Engineer: The target is the HPF/RaiA family ribosome-associated protein from Polaromonas sp.: MQVIFESRQPWLEELREFALRRVRQTTRPLGWLAPRARVRLSHVQGAHNGIDKRCEVELTAEGAGTVVITSIARDWGSALQSALARAVRALLLKLQPPHPPRRTIACQR

The starting nanobody, numbered sequentially, is: QVQLQESGGGLVQPGGSLRLSCAASGTISSFSFMGWYRQAPGKERELVASILSDDDTLYAESVEGRFTISRDNVKNTLYLQMNSLKPEDTAMYYCRDLDSESWGQGTQVTVSS

In silico complex, binder last:
């Protein structure tokens, strides 16, 4: 699986290995789609003198297209997990048919 | 601003153990990423262990299974438990808080007979 990691601030490169591991763990159920991922991390101004952590995830798979999800959280683990989980769900929703066939409803997942 | 102070280094025999501490003071937003680094003479500083605020951890291959990073959010203190020490572990050890880009002044670990 191809994963592109980008950091808006250079010092965020230290997060690369955490991000790569989380991408692989979260996208494992999608391995049959051979997805590509781009993860972009940045600091953003937070409320109450805080620094929020922004994670943008772009997932692309042939046959499903592209989803882009952004999550902001107080810590990197939460931002990464939220963005990845939401991106996986969004990509899977693009694979569902517009309405379930009558017979296949019993066979869905 | 964040100030970091390492302690707990010293001289130890091969196979011995040490526990390093890093006390943090000042404004720390969330301890979102903290790490221990080391620098041996003539070598570049390298990441040894790191921890996120949800306690997810990573270790350099050379120390995995022997070192344990942990933290105490009440005391704002980062720890490195070093077991089964080898002469190759001899270095100056530094802690770092990624959000503030702060480094400590370092504590020396020497593993020798």
């Amino acid at each position: 699986m191809q994963v592109i990691f980008e950091s808006r601030q250079p010092w965020l490169e230290e997060l690369r290995e955490f991000a790569l591991r989380r991408v692989r763990q979260t996208t494992r159920p999608l391995g049959w789609l051979a997805p590509r991922a781009r993860v972009r991390l940045s600091h953003v101004q937070g409320a109450h003198n805080g620094i929020d952590k922004r994670c943008e995830v772009e997932l692309t798979a042939e046959g499903a297209g592209t989803v882009v999800i952004t999550s902001i959280a107080r810590d990197w683990g939460s931002a990464l997990q939220s963005a990845l989980a939401r991106a996986v769900r969004a990509l899977l929703l693009k694979l569902q048919p517009p309405h379930p066939p009558r017979r296949t409803i019993a066979c869905q997942r | 601003q964040v100030q970091l102070q390492e302690s707990g280094g010293g001289l130890v025999q091969p196979g011995g153990s040490l526990r390093l501490s890093c006390a943090a003071s000042g404004t720390i937003s969330s301890f979102s990423f903290m790490g221990w680094y080391r620098q041996a003479p003539g070598k570049e500083r390298e990441l040894v262990a790191s921890i996120l605020s949800d306690d997810d951890t990573l270790y350099a291959e050379s120390v995995e299974g022997r070192f344990t990073i942990s933290r105490d959010n009440v005391k704002n203190t980062l720890y490195l438990q070093m077991n089964s020490l080898k002469p190759e572990d001899t270095a100056m050890y530094y802690c770092r808080d990624l959000d503030s880009e702060s480094w400590g002044q370092g504590t020396q670990v020497t593993v020798s007979s």

Analyst: All structures and outcomes here are computed predictions, untested by experiment.

Engineer: The first step is S32G in the binder's CDR1, where serine rests against target D75 and W76. Is the variant predicted to bind more tightly than the start?

Analyst: No, less tightly. Glycine only grazes D75, and binder D99 loses its salt bridge to target K53. A side chain here probably helps seat the loop.

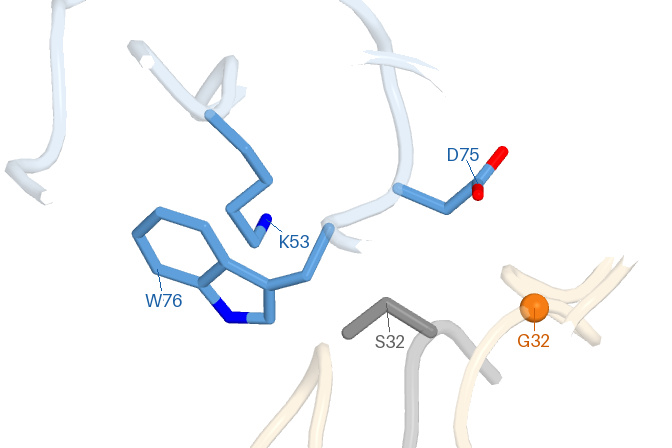
S32G with target K53, D75 and W76, showing the old side chain in gray, the new in orange and target residues in blue. In every panel, a dashed line is a polar contact in that particular model; the text counts only contacts that most of the models share.

Engineer: Binder S29 has no steady contact, while S30 hydrogen-bonds to target K53. What's S29L/S30W likely to do to binding?

Analyst: Likely diminish it. Neither new residue holds a contact, the hydrogen bond goes, and binder L98 leaves target W11. The two mutations' effects can't be separated.

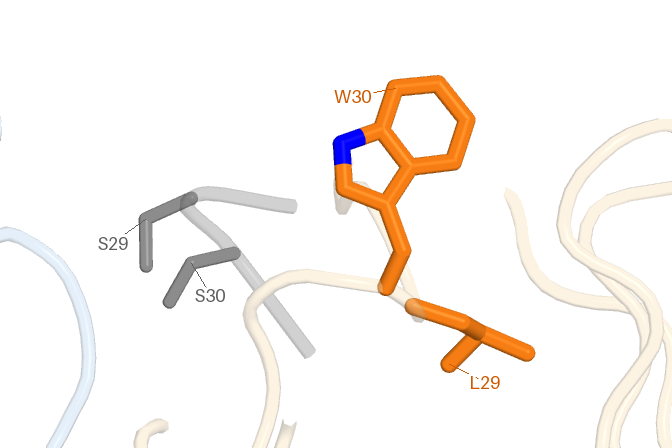
S29L/S30W, with the old binder laid onto the new pose.

Engineer: Back at binder S32, beside target D75 and W76, tell me what S32D does to predicted affinity.

Analyst: It raises it, making this variant the incumbent. Aspartate forms a salt bridge with target K53 and a hydrogen bond to the W76 backbone, while binder F33 and L52 gain packing against W76. These gains apparently outweigh the like charge of nearby D75.

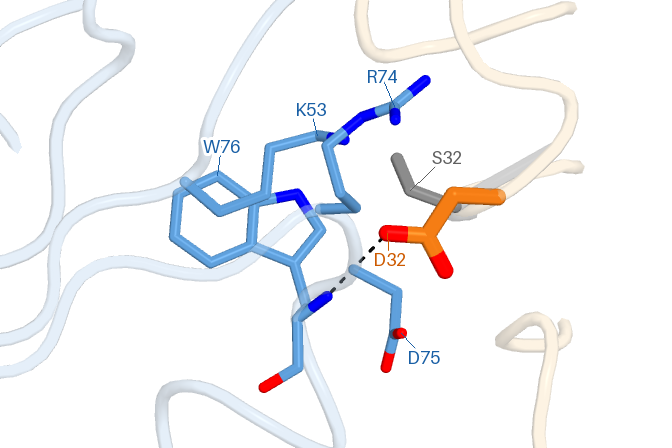
S32D with target K53, R74, D75 and W76.

Engineer: In CDR3, R96 now brushes target W11 and E14, and binder E101 lies against W11. What's the predicted consequence of R96N/E101I?

Analyst: Decline. Neither replacement keeps a steady contact. Binder L98 gains packing against target W11 and L15, but D32's salt bridge and the F33 and L52 contacts with target W76 disappear, which may cost more.

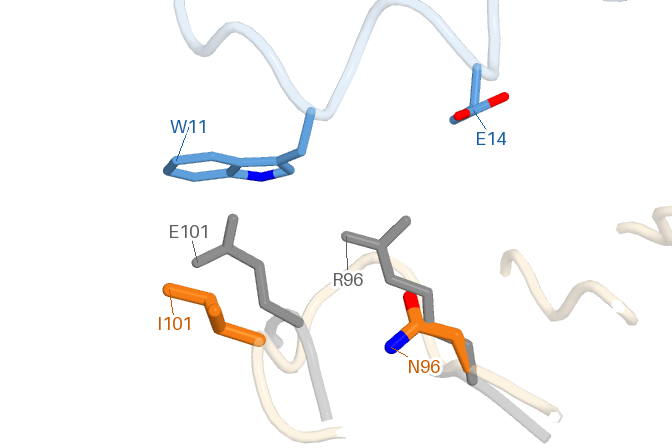
R96N/E101I with target W11 and E14.

Engineer: Binder D32 engages target K53, D75 and W76, and binder L98 touches target E14. Is D32S/L98K predicted to bind more tightly than the incumbent?

Analyst: No, far less tightly. Lysine pairs with E14, but serine keeps only the D75 contact. Undoing S32D plausibly contributes, while lysine's share is unknown.

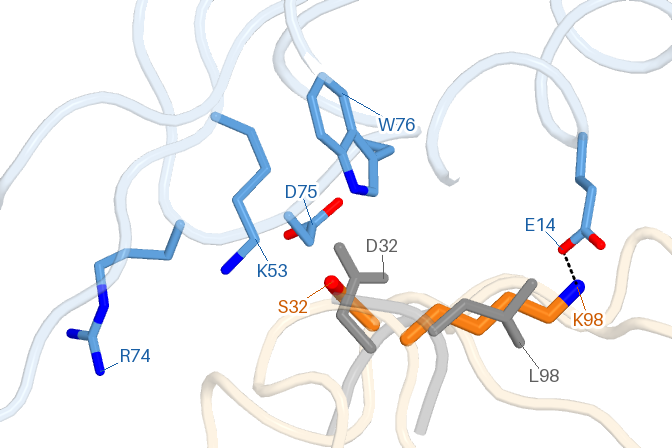
D32S/L98K with target E14, K53, D75 and W76.

Engineer: Binder S30 now just grazes target K53, and binder F31 has no steady contact. What's S30W/F31G likely to do to binding?

Analyst: Likely enhance it, so both join S32D in the incumbent. Neither new residue touches the target steadily. Binder D32 gains packing against target W76 but loses its K53 salt bridge, and binder L98 regains target W11. The contacts don't clearly explain the gain. Since S30W also appears in a losing pair, glycine may help by reshaping the loop, though nothing isolates it.

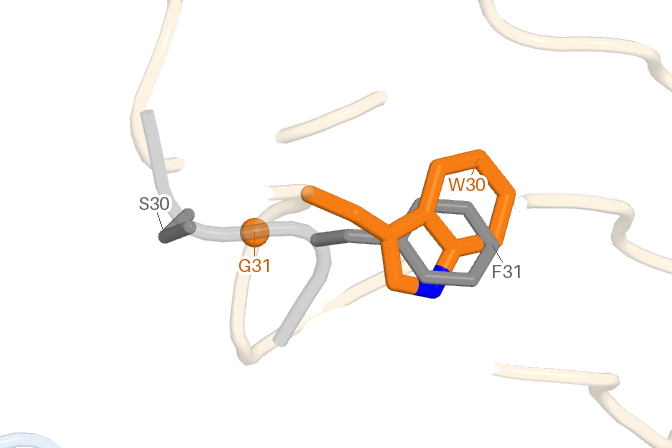
S30W/F31G, with the old binder laid onto the new pose.

Engineer: L58 in CDR2 nestles against target E17, F18 and R21. Binder D99 touches target I51 and pairs with K53. Tell me what L58F/D99S does to modelled affinity.

Analyst: It lowers it sharply, leaving no reliable pose from which to read contacts. Crowding by the ring, loss of the charge, or both could be responsible.

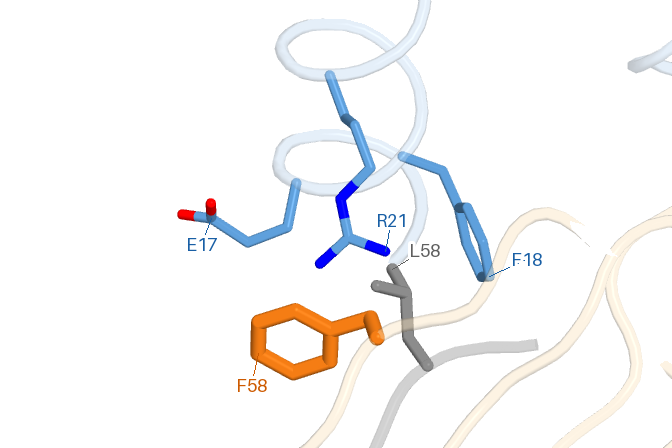
L58F with target E17, F18 and R21.

Engineer: Binder D56 lies against target F18 and forms salt bridges with R21 and R22. D56Q/L58Y changes it along with that same leucine. A verdict on the predicted effect?

Analyst: Decline, and a large one. Glutamine keeps F18 but neither salt bridge, and tyrosine only skims R21. Lost charge pairing and poorer packing may both contribute.

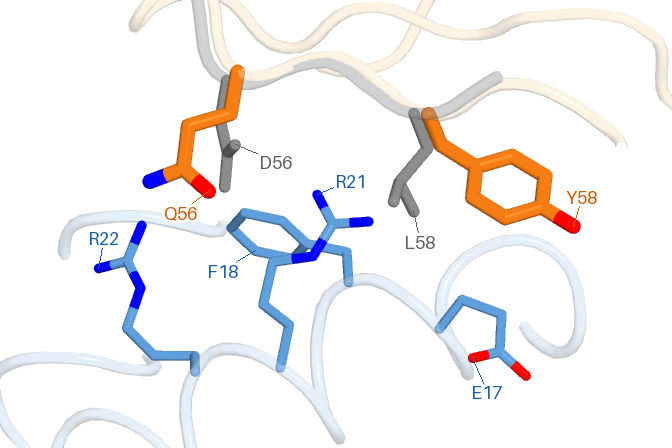
D56Q/L58Y with target E17, F18, R21 and R22.

Engineer: Binder D32 contacts target D75 and W76, and binder L58 still covers target E17, F18 and R21. Is D32G/L58K expected to bind more tightly than the incumbent?

Analyst: No, far less tightly. Lysine forms a salt bridge with E17, but glycine loses the W76 hydrogen bond, the pose shifts, and binder D54 parts from target R22. The new charge pair seemingly can't make up for those losses.

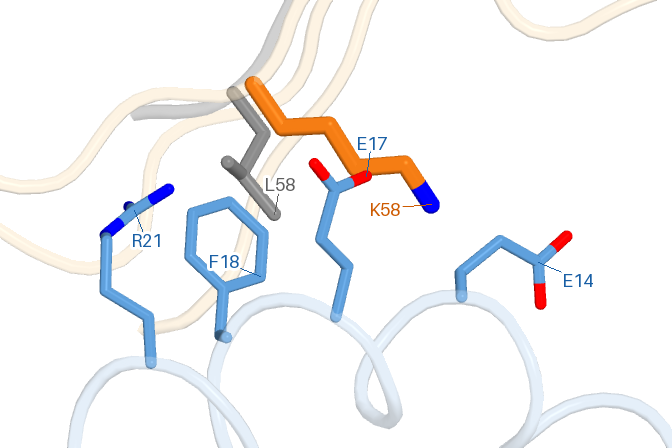
L58K with target E14, E17, F18 and R21.

Engineer: D32N/L52M changes that same aspartate and binder L52, which sits against target F18 and W76. What's it likely to do to binding?

Analyst: Likely diminish it greatly. Methionine keeps both contacts and adds target L15, but asparagine touches only D75. Losing the hydrogen bond to W76 may matter, though methionine could also be at fault.

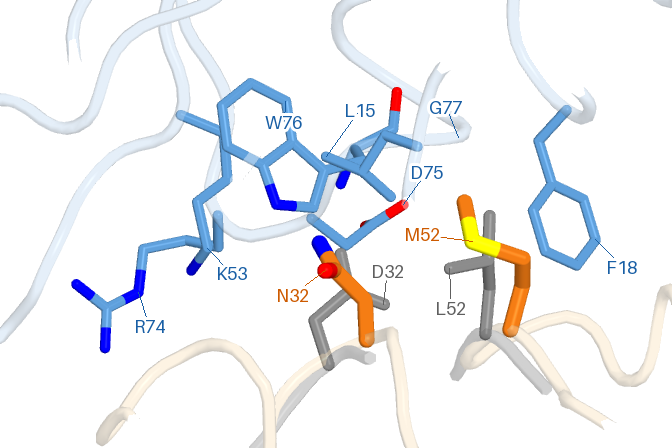
D32N/L52M with target L15, F18, D75 and W76 among the residues drawn.

Engineer: D54 in CDR2 forms a salt bridge with target R22. Tell me what D54E does to computed affinity.

Analyst: It lowers it steeply, and the binder can't be placed with confidence. The charge is unchanged, so aspartate's shorter reach or its influence on loop shape probably matters.

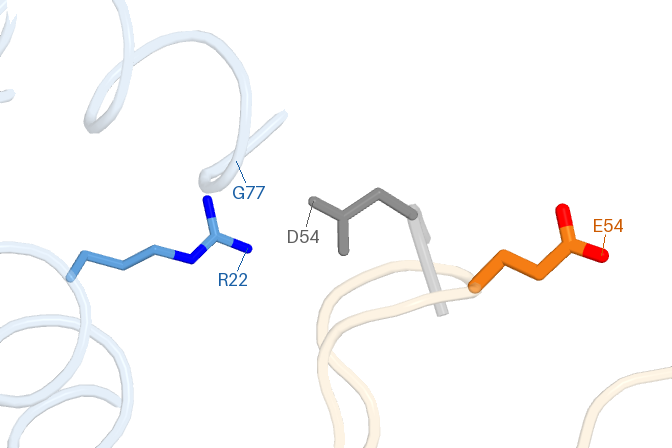
D54E laid onto the earlier design's pose, with target R22 and G77.

Engineer: L58R alone replaces the binder leucine lying on target E17, F18 and R21. The predicted consequence?

Analyst: Decline, a severe one, with no dependable pose. Here position 58 is isolated, suggesting that a long, positive side chain suits this patch poorly, perhaps because R21 is so close.

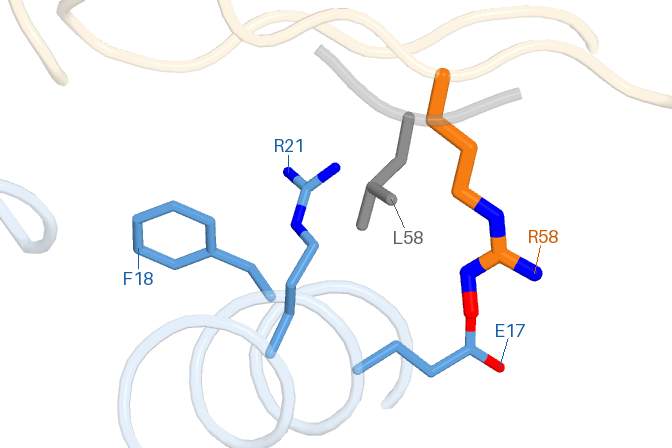
L58R with target E17, F18 and R21.

Engineer: In CDR2, S50 touches target F18, and S53 brushes target D75. Is S50V/S53G predicted to bind more tightly than the incumbent?

Analyst: No, much less tightly. Valine still meets F18, while glycine has no steady contact. Binder F33 loses its packing against F18, as does binder Y37 against target E14. Valine may crowd its neighbors, or glycine may loosen the loop.

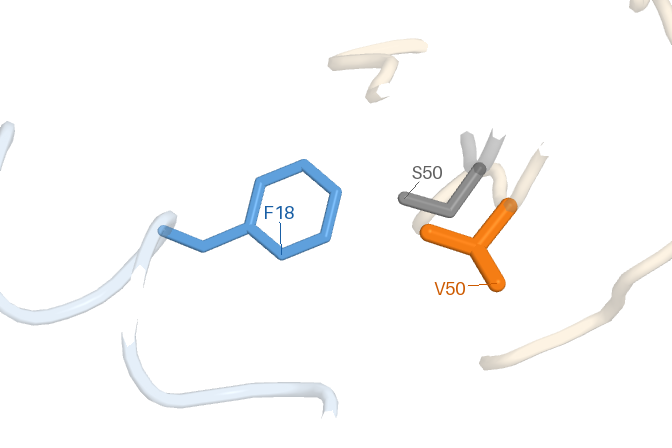
S50V with target F18.

Engineer: Binder D56 rests on target F18 and pairs with R21 and R22. What's D56M alone likely to do to binding?

Analyst: Likely diminish it substantially. Methionine lies against F18 and R21 but forms no salt bridges, and binder R96 loses its bridge to target E14. In line with the D56Q pair, this suggests that packing can't replace the negative charge.

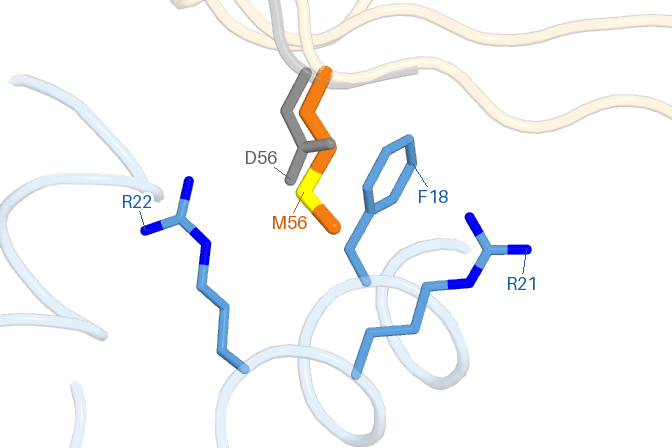
D56M with target F18, R21 and R22.

Engineer: T57 in CDR2 hydrogen-bonds through its backbone to target R21. Tell me what T57I does to predicted affinity.

Analyst: It lowers it greatly, and the pose becomes uncertain. Isoleucine keeps threonine's branching but lacks its hydroxyl, which might support the loop.

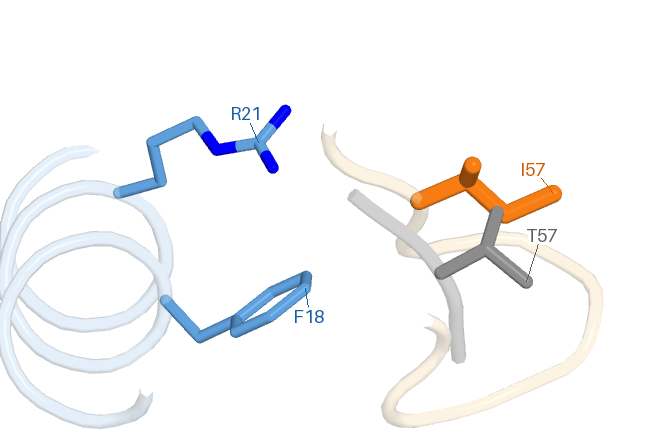
T57I with target F18 and R21.

Engineer: And T57L, at that same backbone contact with target R21? A verdict on the prediction.

Analyst: Decline, again large. The backbone hydrogen bond survives, so the contacts don't explain it. Both replacements point to a possible role for threonine within the binder itself.

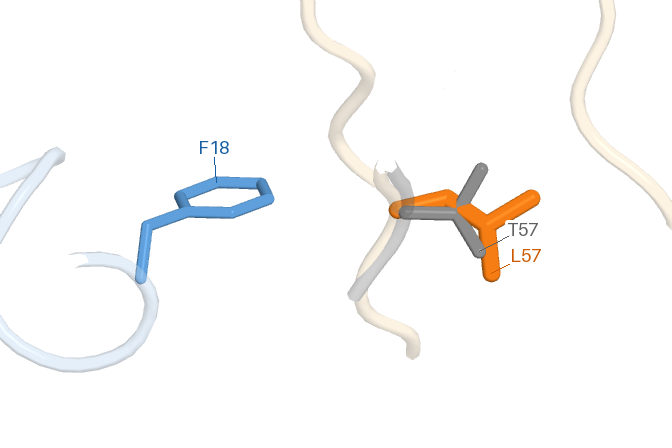
T57L with target F18.

Engineer: Which design is best overall?

Analyst: The incumbent carrying S30W/F31G/S32D, which has a confidently modelled interface and is predicted to bind far better than the start: QVQLQESGGGLVQPGGSLRLSCAASGTISWGDFMGWYRQAPGKERELVASILSDDDTLYAESVEGRFTISRDNVKNTLYLQMNSLKPEDTAMYYCRDLDSESWGQGTQVTVSS

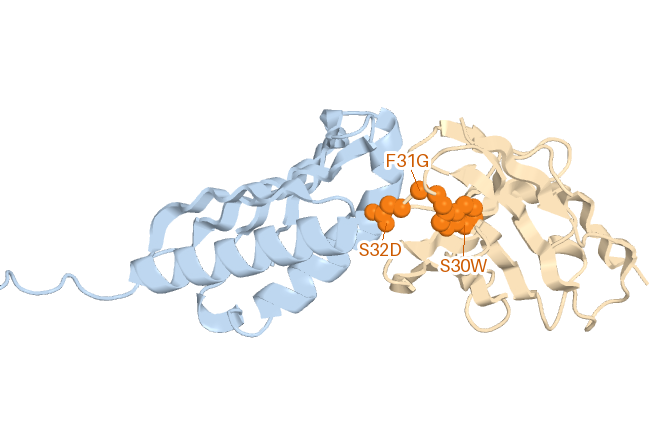
The final complex, with the target pale blue, the binder pale orange and the side chains that differ from the start as orange spheres.

Engineer: What does this target want from a binder?

Analyst: The predictions favor close packing around target F18, supplied by hydrophobic binder residues F33, L52 and L58 and the small S50. Beside that patch, they favor aspartates at binder 54 and 56, facing target R22 and, for 56, R21 too, with threonine kept at 57. Binder Y37 and R96 give target E14 a hydrogen bond and a salt bridge, binder L98 covers target W11, and binder D99 pairs with target K53.

In CDR1, they favor aspartate at 32, bonded to the backbone of target W76, and W30 with G31 as a pair. They disfavor lengthening D54, neutralizing D56, or making 57 hydrophobic. Every aromatic or positive replacement of L58 also fares poorly, although only arginine appears alone. A new salt bridge or extra packing is no assurance of better predicted binding when established contacts are lost along the way.